Engineer: The target is the pyocin activator protein PrtN from Gammaproteobacteria: MNTAFLLMAQFNKAIVPLDEICKTYFGLESRTAQNYAKAGRLPVAAFRTGSSNKAPWLVNITDLAEYLDKQRDAAKQDQINVA

The starting nanobody, numbered sequentially along its chain, is: QVQLVESGGGLVQAGGSLRLSCAVSGRTDSIKTAGWFRQAPGKEREFVAGIEWSDGSTYVADSAKGRFTISRDNAKNSVYLQMDSLKPEDTALYYCAAMARRGPPGSYYDTYELYWGQGTQVTVSS

This is the structural model for those sequences.
């Protein structure tokens, strides 16, 4: 299973706005996610192009995919540990 | 930077077989994974099967397991979908897709792009 391939097919782009993914993958509403991005508190790197306050925070799909794979792997290890 | 051309679609009776082909050209050395998706009228596009370029490992959606096989031919830069035991529910527009590195290996902004073919129609009559 290639998580990045499937996510890119879902979003049809390599870089997505944080607002499109923050609730589903981080459990954060958009405003909170933006504050976390400014503070460097998100589990994946978020960035802007330029310095405008109106520029969206962006996330690389492959970075998101790597994070999700790591979370899945950790969950698998926890399942083994408690069994 | 990568071009994909599907072929092999058509009309087939339920229980029949088809083999779809996806000719890949351009920067084929940048491909990481490729696969097939399909979209029936009024439905969302869904994953069918994928193959990793590095080791040839495959993964197939549950709806197609045991019936569809993905493979590739490195010499021809082609990806194939062998579809057996076709059902009317398999009727859809089938797309080849490839995830390929956009920039040189190891670049700081190493990003991947998804490339799509134009689609080939598969129609399975009952």
């Amino acid at each position: 299973m290639n998580t990045a391939f499937l996510l890119m097919a879902q979003f049809n782009k390599a870089i997505v706005p944080l607002d499109e993914i923050c609730k589903t993958y981080f459990g954060l509403e958009s405003r909170t996610a933006q504050n976390y991005a400014k503070a460097g508190r998100l589990p994946v790197a978020a960035f802007r192009t330029g310095s405008s306050n109106k520029a969206p925070w962006l996330v690389n799909i492959t970075d998101l995919a790597e994070y999700l794979d790591k979370q899945r792997d950790a969950a698998k290890q926890d399942q083994i540990n408690v069994a | 930077q990568v071009q994909l051309v599907e072929s092999g679609g058509g009309l087939v009776q339920a229980g029949g077989s088809l083999r779809l082909s996806c000719a890949v050209s351009g920067r084929t050395d940048s491909i990481k994974t490729a696969g097939w998706f399909r979209q029936a009228p009024g439905k969302e596009r869904e994953f069918v099967a994928g193959i990793e370029w590095s080791d040839g490992s495959t993964y197939v959606a549950d709806s197609a397991k045991g019936r569809f096989t993905i493979s590739r031919d490195n010499a021809k830069n082609s990806v194939y979908l062998q579809m057996d035991s076709l059902k009317p529910e398999d009727t859809a527009l089938y797309y080849c897709a490839a995830m390929a590195r956009r920039g040189p290996p190891g670049s700081y902004y190493d990003t991947y792009e998804l490339y799509w073919g134009q689609g080939t129609q598969v129609t399975v009559s009952s």

Analyst: Nothing here has been made or tested, so every structure and binding effect is a prediction.

Engineer: The first mutant has S57T and Y59L in CDR2 and Y112V in CDR3. S57 has no stable contact, Y59 rests on target M1 and N2, and Y112 on target M8. How does it fare?

Analyst: It comes out behind in the prediction, with no reliable placement on the target. Losing two aromatic rings may cost packing, but the swaps cannot be judged separately.

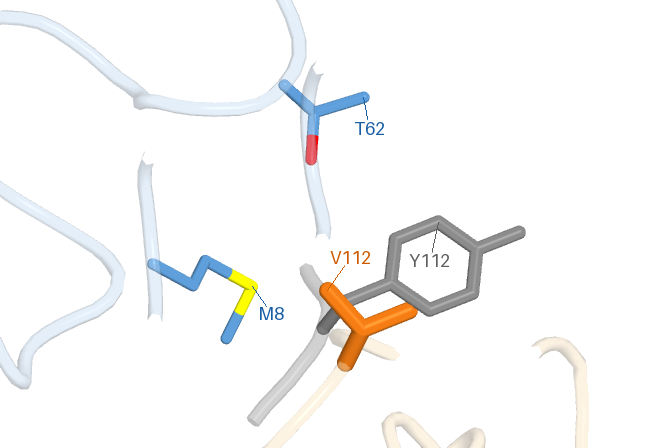
Y112V beside target M8 and T62, with the old side chain gray, the new one orange and target residues blue. Only one of the repeated predictions is pictured each time, with dashes for its possible hydrogen bonds; a bond that most other predictions lack is treated as absent in the text.

Engineer: What about E52R in CDR2, with A97R and L114Y in CDR3? E52 hydrogen-bonds to target N2, A97 touches target F5, and L114 lies against target F5, M8 and A9.

Analyst: This is expected to be a much weaker binder, and its position is uncertain. Arginine at 97 plausibly forces a long, charged side chain against a nonpolar ring, while position 52 reverses its charge.

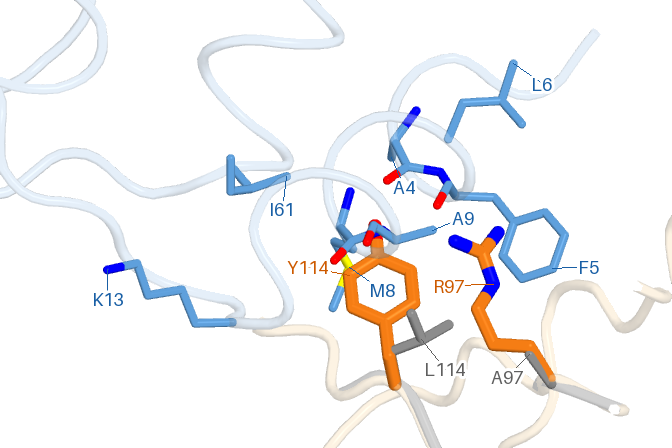
L114Y and A97R, overlaid on the lead's pose, near target F5, M8 and A9.

Engineer: Next are K32S, S57T and L114F. K32, in CDR1, only grazes target N2, while L114 covers the target's F5, M8 and A9.

Analyst: The mutant falls behind in the prediction and has no dependable pose. Phenylalanine keeps 114 hydrophobic, but a rigid ring may fit that patch less well than leucine.

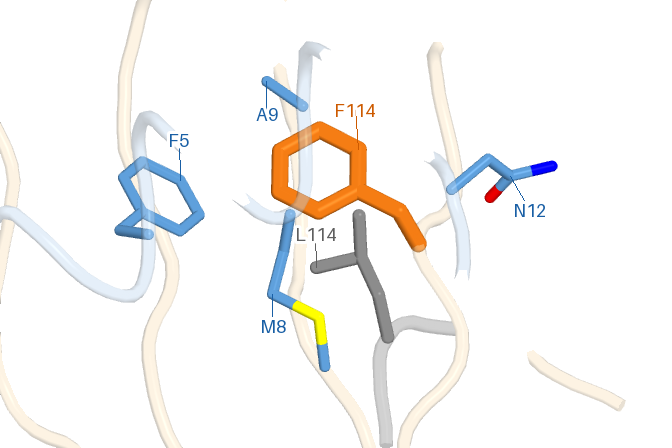
L114F with target F5, M8, A9 and N12.

Engineer: And T33R, G35S, E52V and Y112L? In CDR1, T33 sits against target N2 and F5, and G35 brushes F5. E52 bonds to target N2, and Y112 touches M8.

Analyst: That comes out far behind in the prediction, without a clear binding position. Larger residues at 33 and 35 could crowd target F5, and valine cannot reproduce the side-chain hydrogen bond of E52.

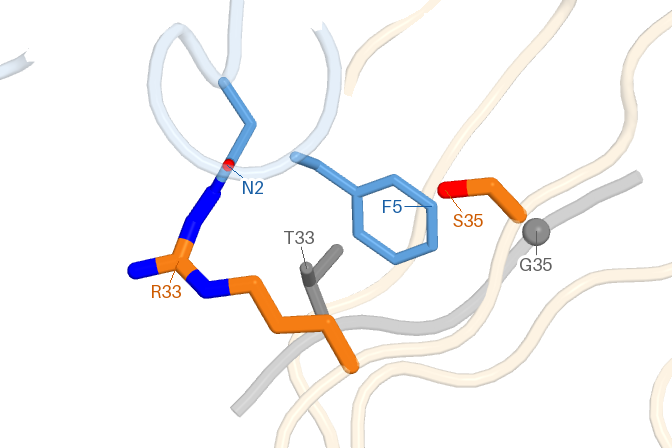
T33R and G35S beside target N2 and F5.

Engineer: Suppose the same two positions facing target F5 become T33M and G35F, along with T111S in CDR3, where the threonine has no lasting contact.

Analyst: A much weaker binder is expected, with no trustworthy pose. Glycine has no side chain yet already reaches target F5, so there is probably little room for a ring.

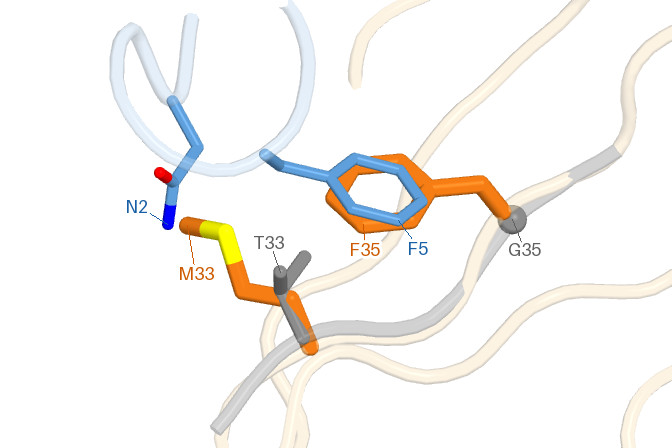
T33M and G35F, overlaid on the lead's pose, beside target N2 and F5.

Engineer: How about E52N, A97P and D110S? E52 bonds to target N2, A97 meets F5, and D110 in CDR3 skims target N60.

Analyst: The prediction puts it behind and leaves its placement unresolved. Asparagine may be too short to keep the bond, and proline could distort the strand entering CDR3.

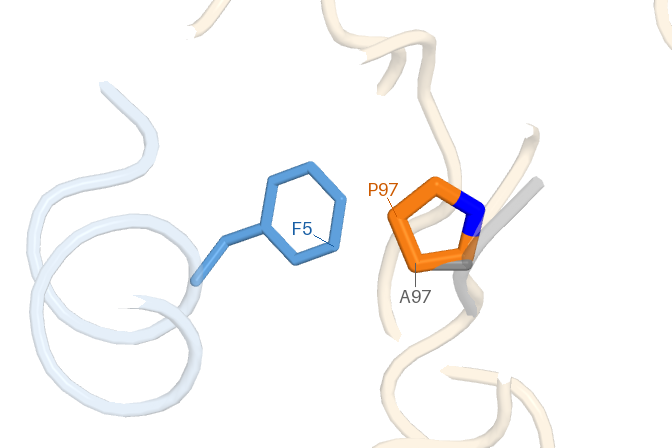
A97P next to target F5.

Engineer: Now take K32D, T111I, Y112V and L114M. K32 grazes target N2, T111 is free of steady contacts, Y112 touches target M8, and L114 covers F5, M8 and A9.

Analyst: This mutant is expected to be a stronger binder, and all its swaps carry forward as the current lead. D32 hydrogen-bonds to target N2, I111 brushes N60, V112 nestles against M8, A14 and T62, and M114 keeps the leucine's partners. Binder T33 gains a bond to target N2 and Y59 one to the M1 backbone, while W116 loses its bond to target N12.

Flexible methionine may mold to the nonpolar patch, and aspartate suits an asparagine's amide. Y112V also appeared in the first mutant, so its effect may depend on the accompanying swaps.

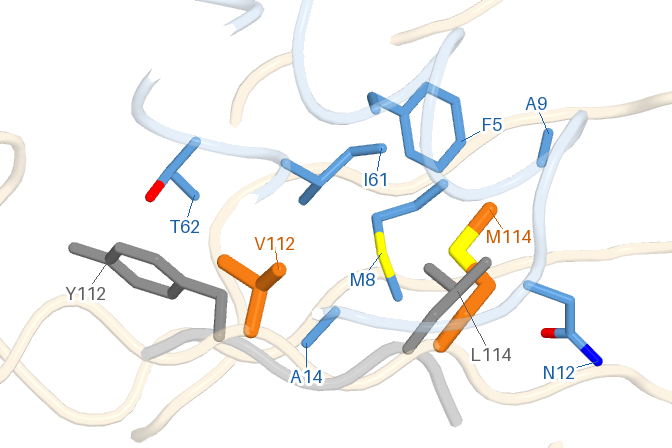
L114M and Y112V among target F5, M8, A9, A14 and T62.

Engineer: From that lead, what do D32L, Y59L and V112I do? D32 bonds to target N2, Y59 packs and bonds at M1, and V112 contacts M8, A14 and T62.

Analyst: They leave it behind in the prediction. L32 and E52 now lean on target M1, L59 hardly reaches N2, and I112 retains only T62. The hydrogen bonds from binder positions 32, 33 and 59 disappear. Together with the reduced packing at 112, that may explain the drop.

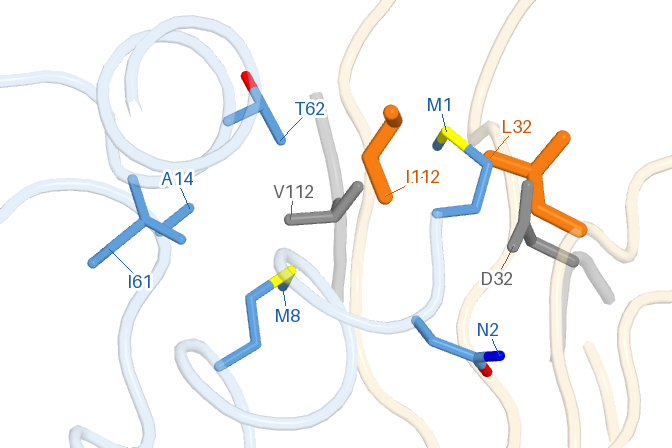
V112I and D32L near target M1, N2, M8, A14 and T62.

Engineer: Consider R101Q, E113I and M114V, all in CDR3. R101 lightly touches target A4 and T62, E113 grazes M8, and M114 spans F5, M8 and A9.

Analyst: Expect a far weaker binder than the current lead, with no settled pose. Valine is short and branches near the backbone, so it may fail to span the patch that methionine covers.

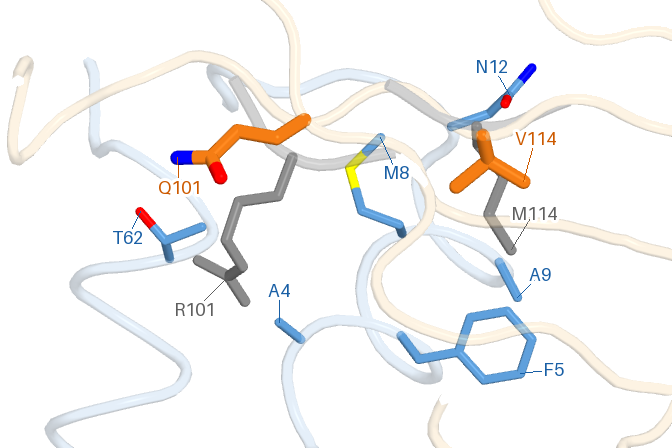
M114V and R101Q, overlaid on the lead's pose, near target A4, F5, M8, A9 and T62.

Engineer: What happens with T33I, I51Y and Y59S? T33 bonds to target N2 and packs against N2 and F5. I51, in CDR2, has no regular partner, and Y59 holds target M1 by packing and a backbone bond.

Analyst: It comes out ahead in the prediction and becomes the current lead. I33 still presses on target N2 and F5, Y51 makes no steady contact, and S59 just brushes M1. The binder's framework F47 gains packing on target M1 and F5, although positions 32, 33 and 59 lose their hydrogen bonds.

Better nonpolar packing around target F5 may outweigh those losses. Isoleucine keeps threonine's branching while being more hydrophobic, and serine may let the framework approach, but neither effect is isolated.

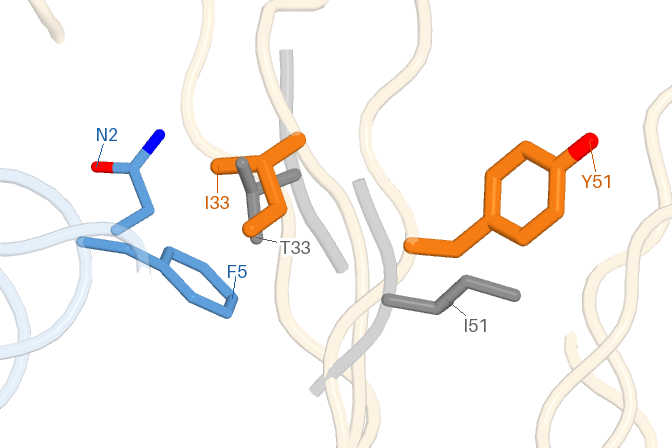
T33I and I51Y with target N2 and F5.

Engineer: Then D110V, E113I and M114A? D110 skims target N60 and T62, E113 skims M8, and M114 lies across F5, M8 and A9.

Analyst: The prediction places this far behind, with no convincing pose. Alanine would leave much of the hydrophobic patch uncovered. However, E113I accompanies both the valine and the alanine at 114, so it could share the blame.

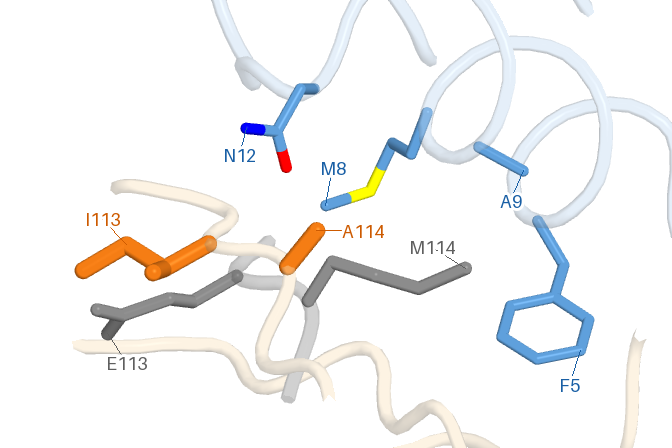
M114A and E113I near target F5, M8, A9 and N12.

Engineer: Another mutant combines S57T, Y109G and D110Q. Neither S57 nor CDR3's Y109 has a stable contact, and D110 only grazes target N60 and T62.

Analyst: A stronger binder is expected, so this takes over as the current lead. T57 still has no steady partner and G109 brushes target N60, while Q110 makes backbone hydrogen bonds with N60 and T62. Binder Y108 now packs against the target's F47 and forms a backbone bond with N60.

Glycine may let CDR3 bend so that its main chain lies along the target. Since the new bonds involve backbone, loop shape could matter more than the glutamine side chain.

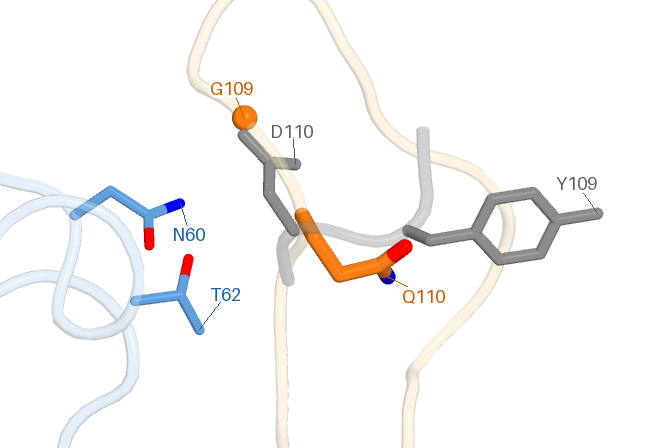
D110Q and Y109G beside target N60 and T62.

Engineer: What of I33F, E52M, S59K and G109S? I33 rests on target N2 and F5, E52 bonds to N2, and S59 and G109 lightly touch M1 and N60, respectively.

Analyst: That is expected to be a much weaker binder, and it cannot be placed reliably. A ring at 33 may crowd target F5, and methionine is a poor substitute for a hydrogen-bonding glutamate.

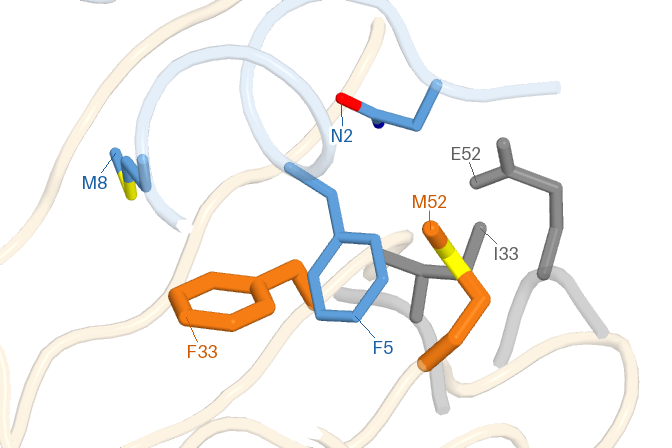
I33F and E52M near target N2, F5 and M8.

Engineer: And I33M, G35A, Y108L and Q110P? I33 and G35 face target F5, Y108 packs on target F47 and bonds with N60, and Q110 bonds with N60 and T62.

Analyst: It ends up far behind in the prediction, its pose uncertain. Proline lacks a backbone NH and restricts the chain, which could disrupt the CDR3 bonds. Even alanine may be too large at 35.

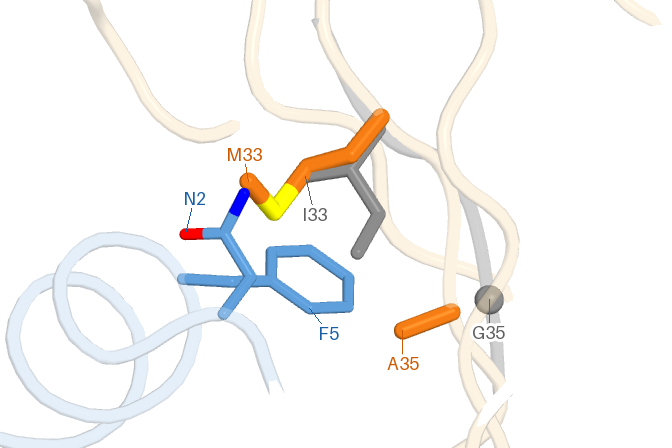
I33M and G35A, overlaid on the lead's pose, beside target N2 and F5.

Engineer: How do I33L, E52S, A97V and G109L compare? I33 contacts target N2 and F5, E52 bonds to N2, A97 touches F5, and G109 brushes N60.

Analyst: Again a far weaker binder is expected, with no clear placement. The swaps look mild, but valine adds bulk beside target F5, serine may fall short of N2, and leucine removes glycine's freedom to bend.

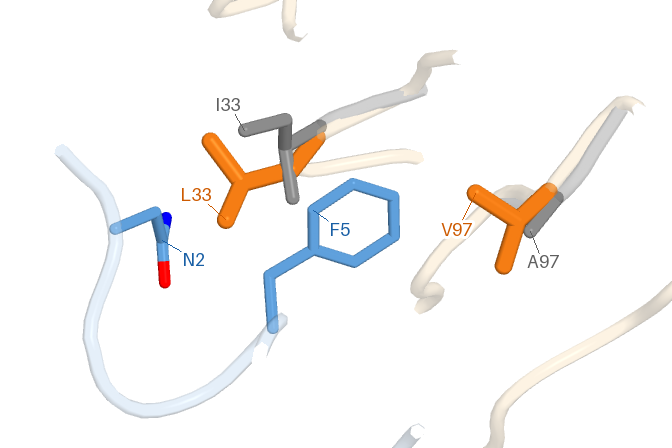
I33L and A97V, overlaid on the lead's pose, beside target N2 and F5.

Engineer: Suppose I33T restores the threonine, alongside S59L and R101L. I33 sits on target N2 and F5, S59 grazes M1, and R101 now has no steady contact.

Analyst: This comes out far behind in the prediction, and the pose shifts. T33 keeps those partners and bonds to the target's M1 backbone, L59 meets N2, and L101 brushes T62. Binder E52 gains packing on target M1, and Q110 a bond to T62.

However, binder F37 loses target L6, binder F47 loses M1, and Y108 loses its backbone bond with N60. The new contacts apparently do not make up for the disturbed framework and loop.

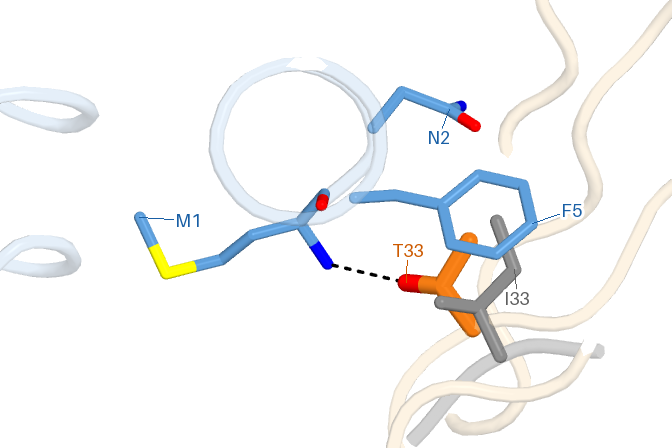
I33T with target M1, N2 and F5.

Engineer: What about G35P, S59W and Y108E? G35 brushes target F5, S59 brushes M1, and Y108 engages target F47 and N60.

Analyst: The mutant is expected to be a much weaker binder, with no credible pose. Proline could distort the strand at 35, tryptophan may crowd target M1, and glutamate gives up the aromatic packing at 108.

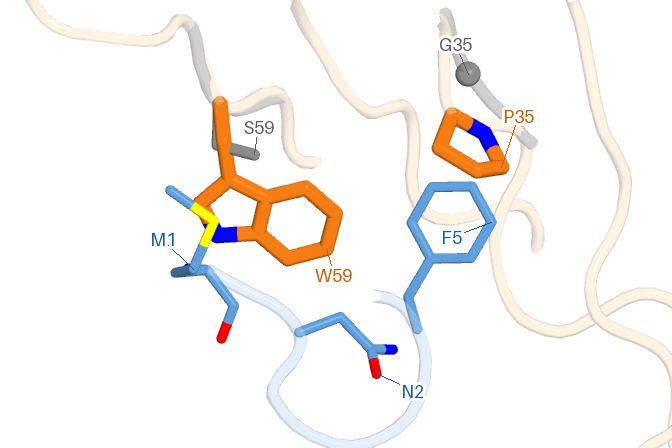
S59W and G35P, overlaid on the lead's pose, near target M1, N2 and F5.

Engineer: Which design is best overall?

Analyst: The current lead, which carries K32D, T33I, I51Y, S57T, Y59S, Y109G, D110Q, T111I, Y112V and L114M. It is expected to be a much stronger binder than the start, and its interface is predicted with confidence. Its sequence is: QVQLVESGGGLVQAGGSLRLSCAVSGRTDSIDIAGWFRQAPGKEREFVAGYEWSDGTTSVADSAKGRFTISRDNAKNSVYLQMDSLKPEDTALYYCAAMARRGPPGSYGQIVEMYWGQGTQVTVSS

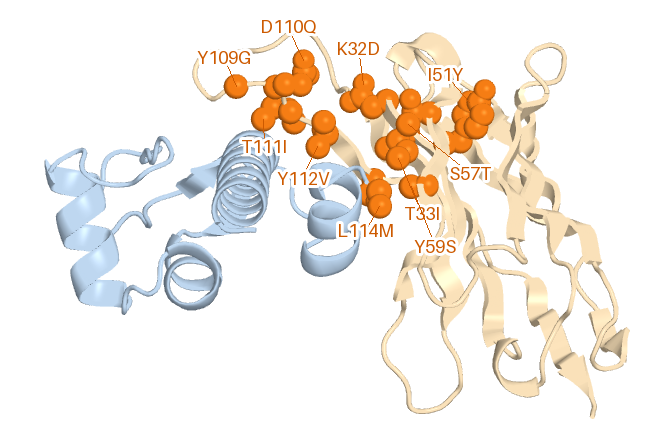
The final complex, with the target pale blue, the binder pale orange and side chains that differ from the start as orange spheres.

Engineer: So what does this target want from a binder?

Analyst: The predictions favor close nonpolar packing on the target's N-terminal helix, particularly F5, L6, M8 and A9. The binder supplies branched I33, aromatic F37, F47 and W116, flexible M99 and M114, and compact V112, with small G35 and A97 leaving room for target F5. At the edges, binder E52 hydrogen-bonds to target N2, and R45 to the A9 backbone.

They also favor a CDR3 that reaches target N60 and T62 through backbone bonds at 108 and 110. Glycine sits between those positions, Y108 lies against target F47, and I111 against target I15.

The predictions argue against enlarging 35 or 97, replacing E52, putting leucine at 59, introducing proline at the interface, or giving 114 a ring or a short side chain. Every mutant combines several swaps, so these preferences remain inferences from shared patterns.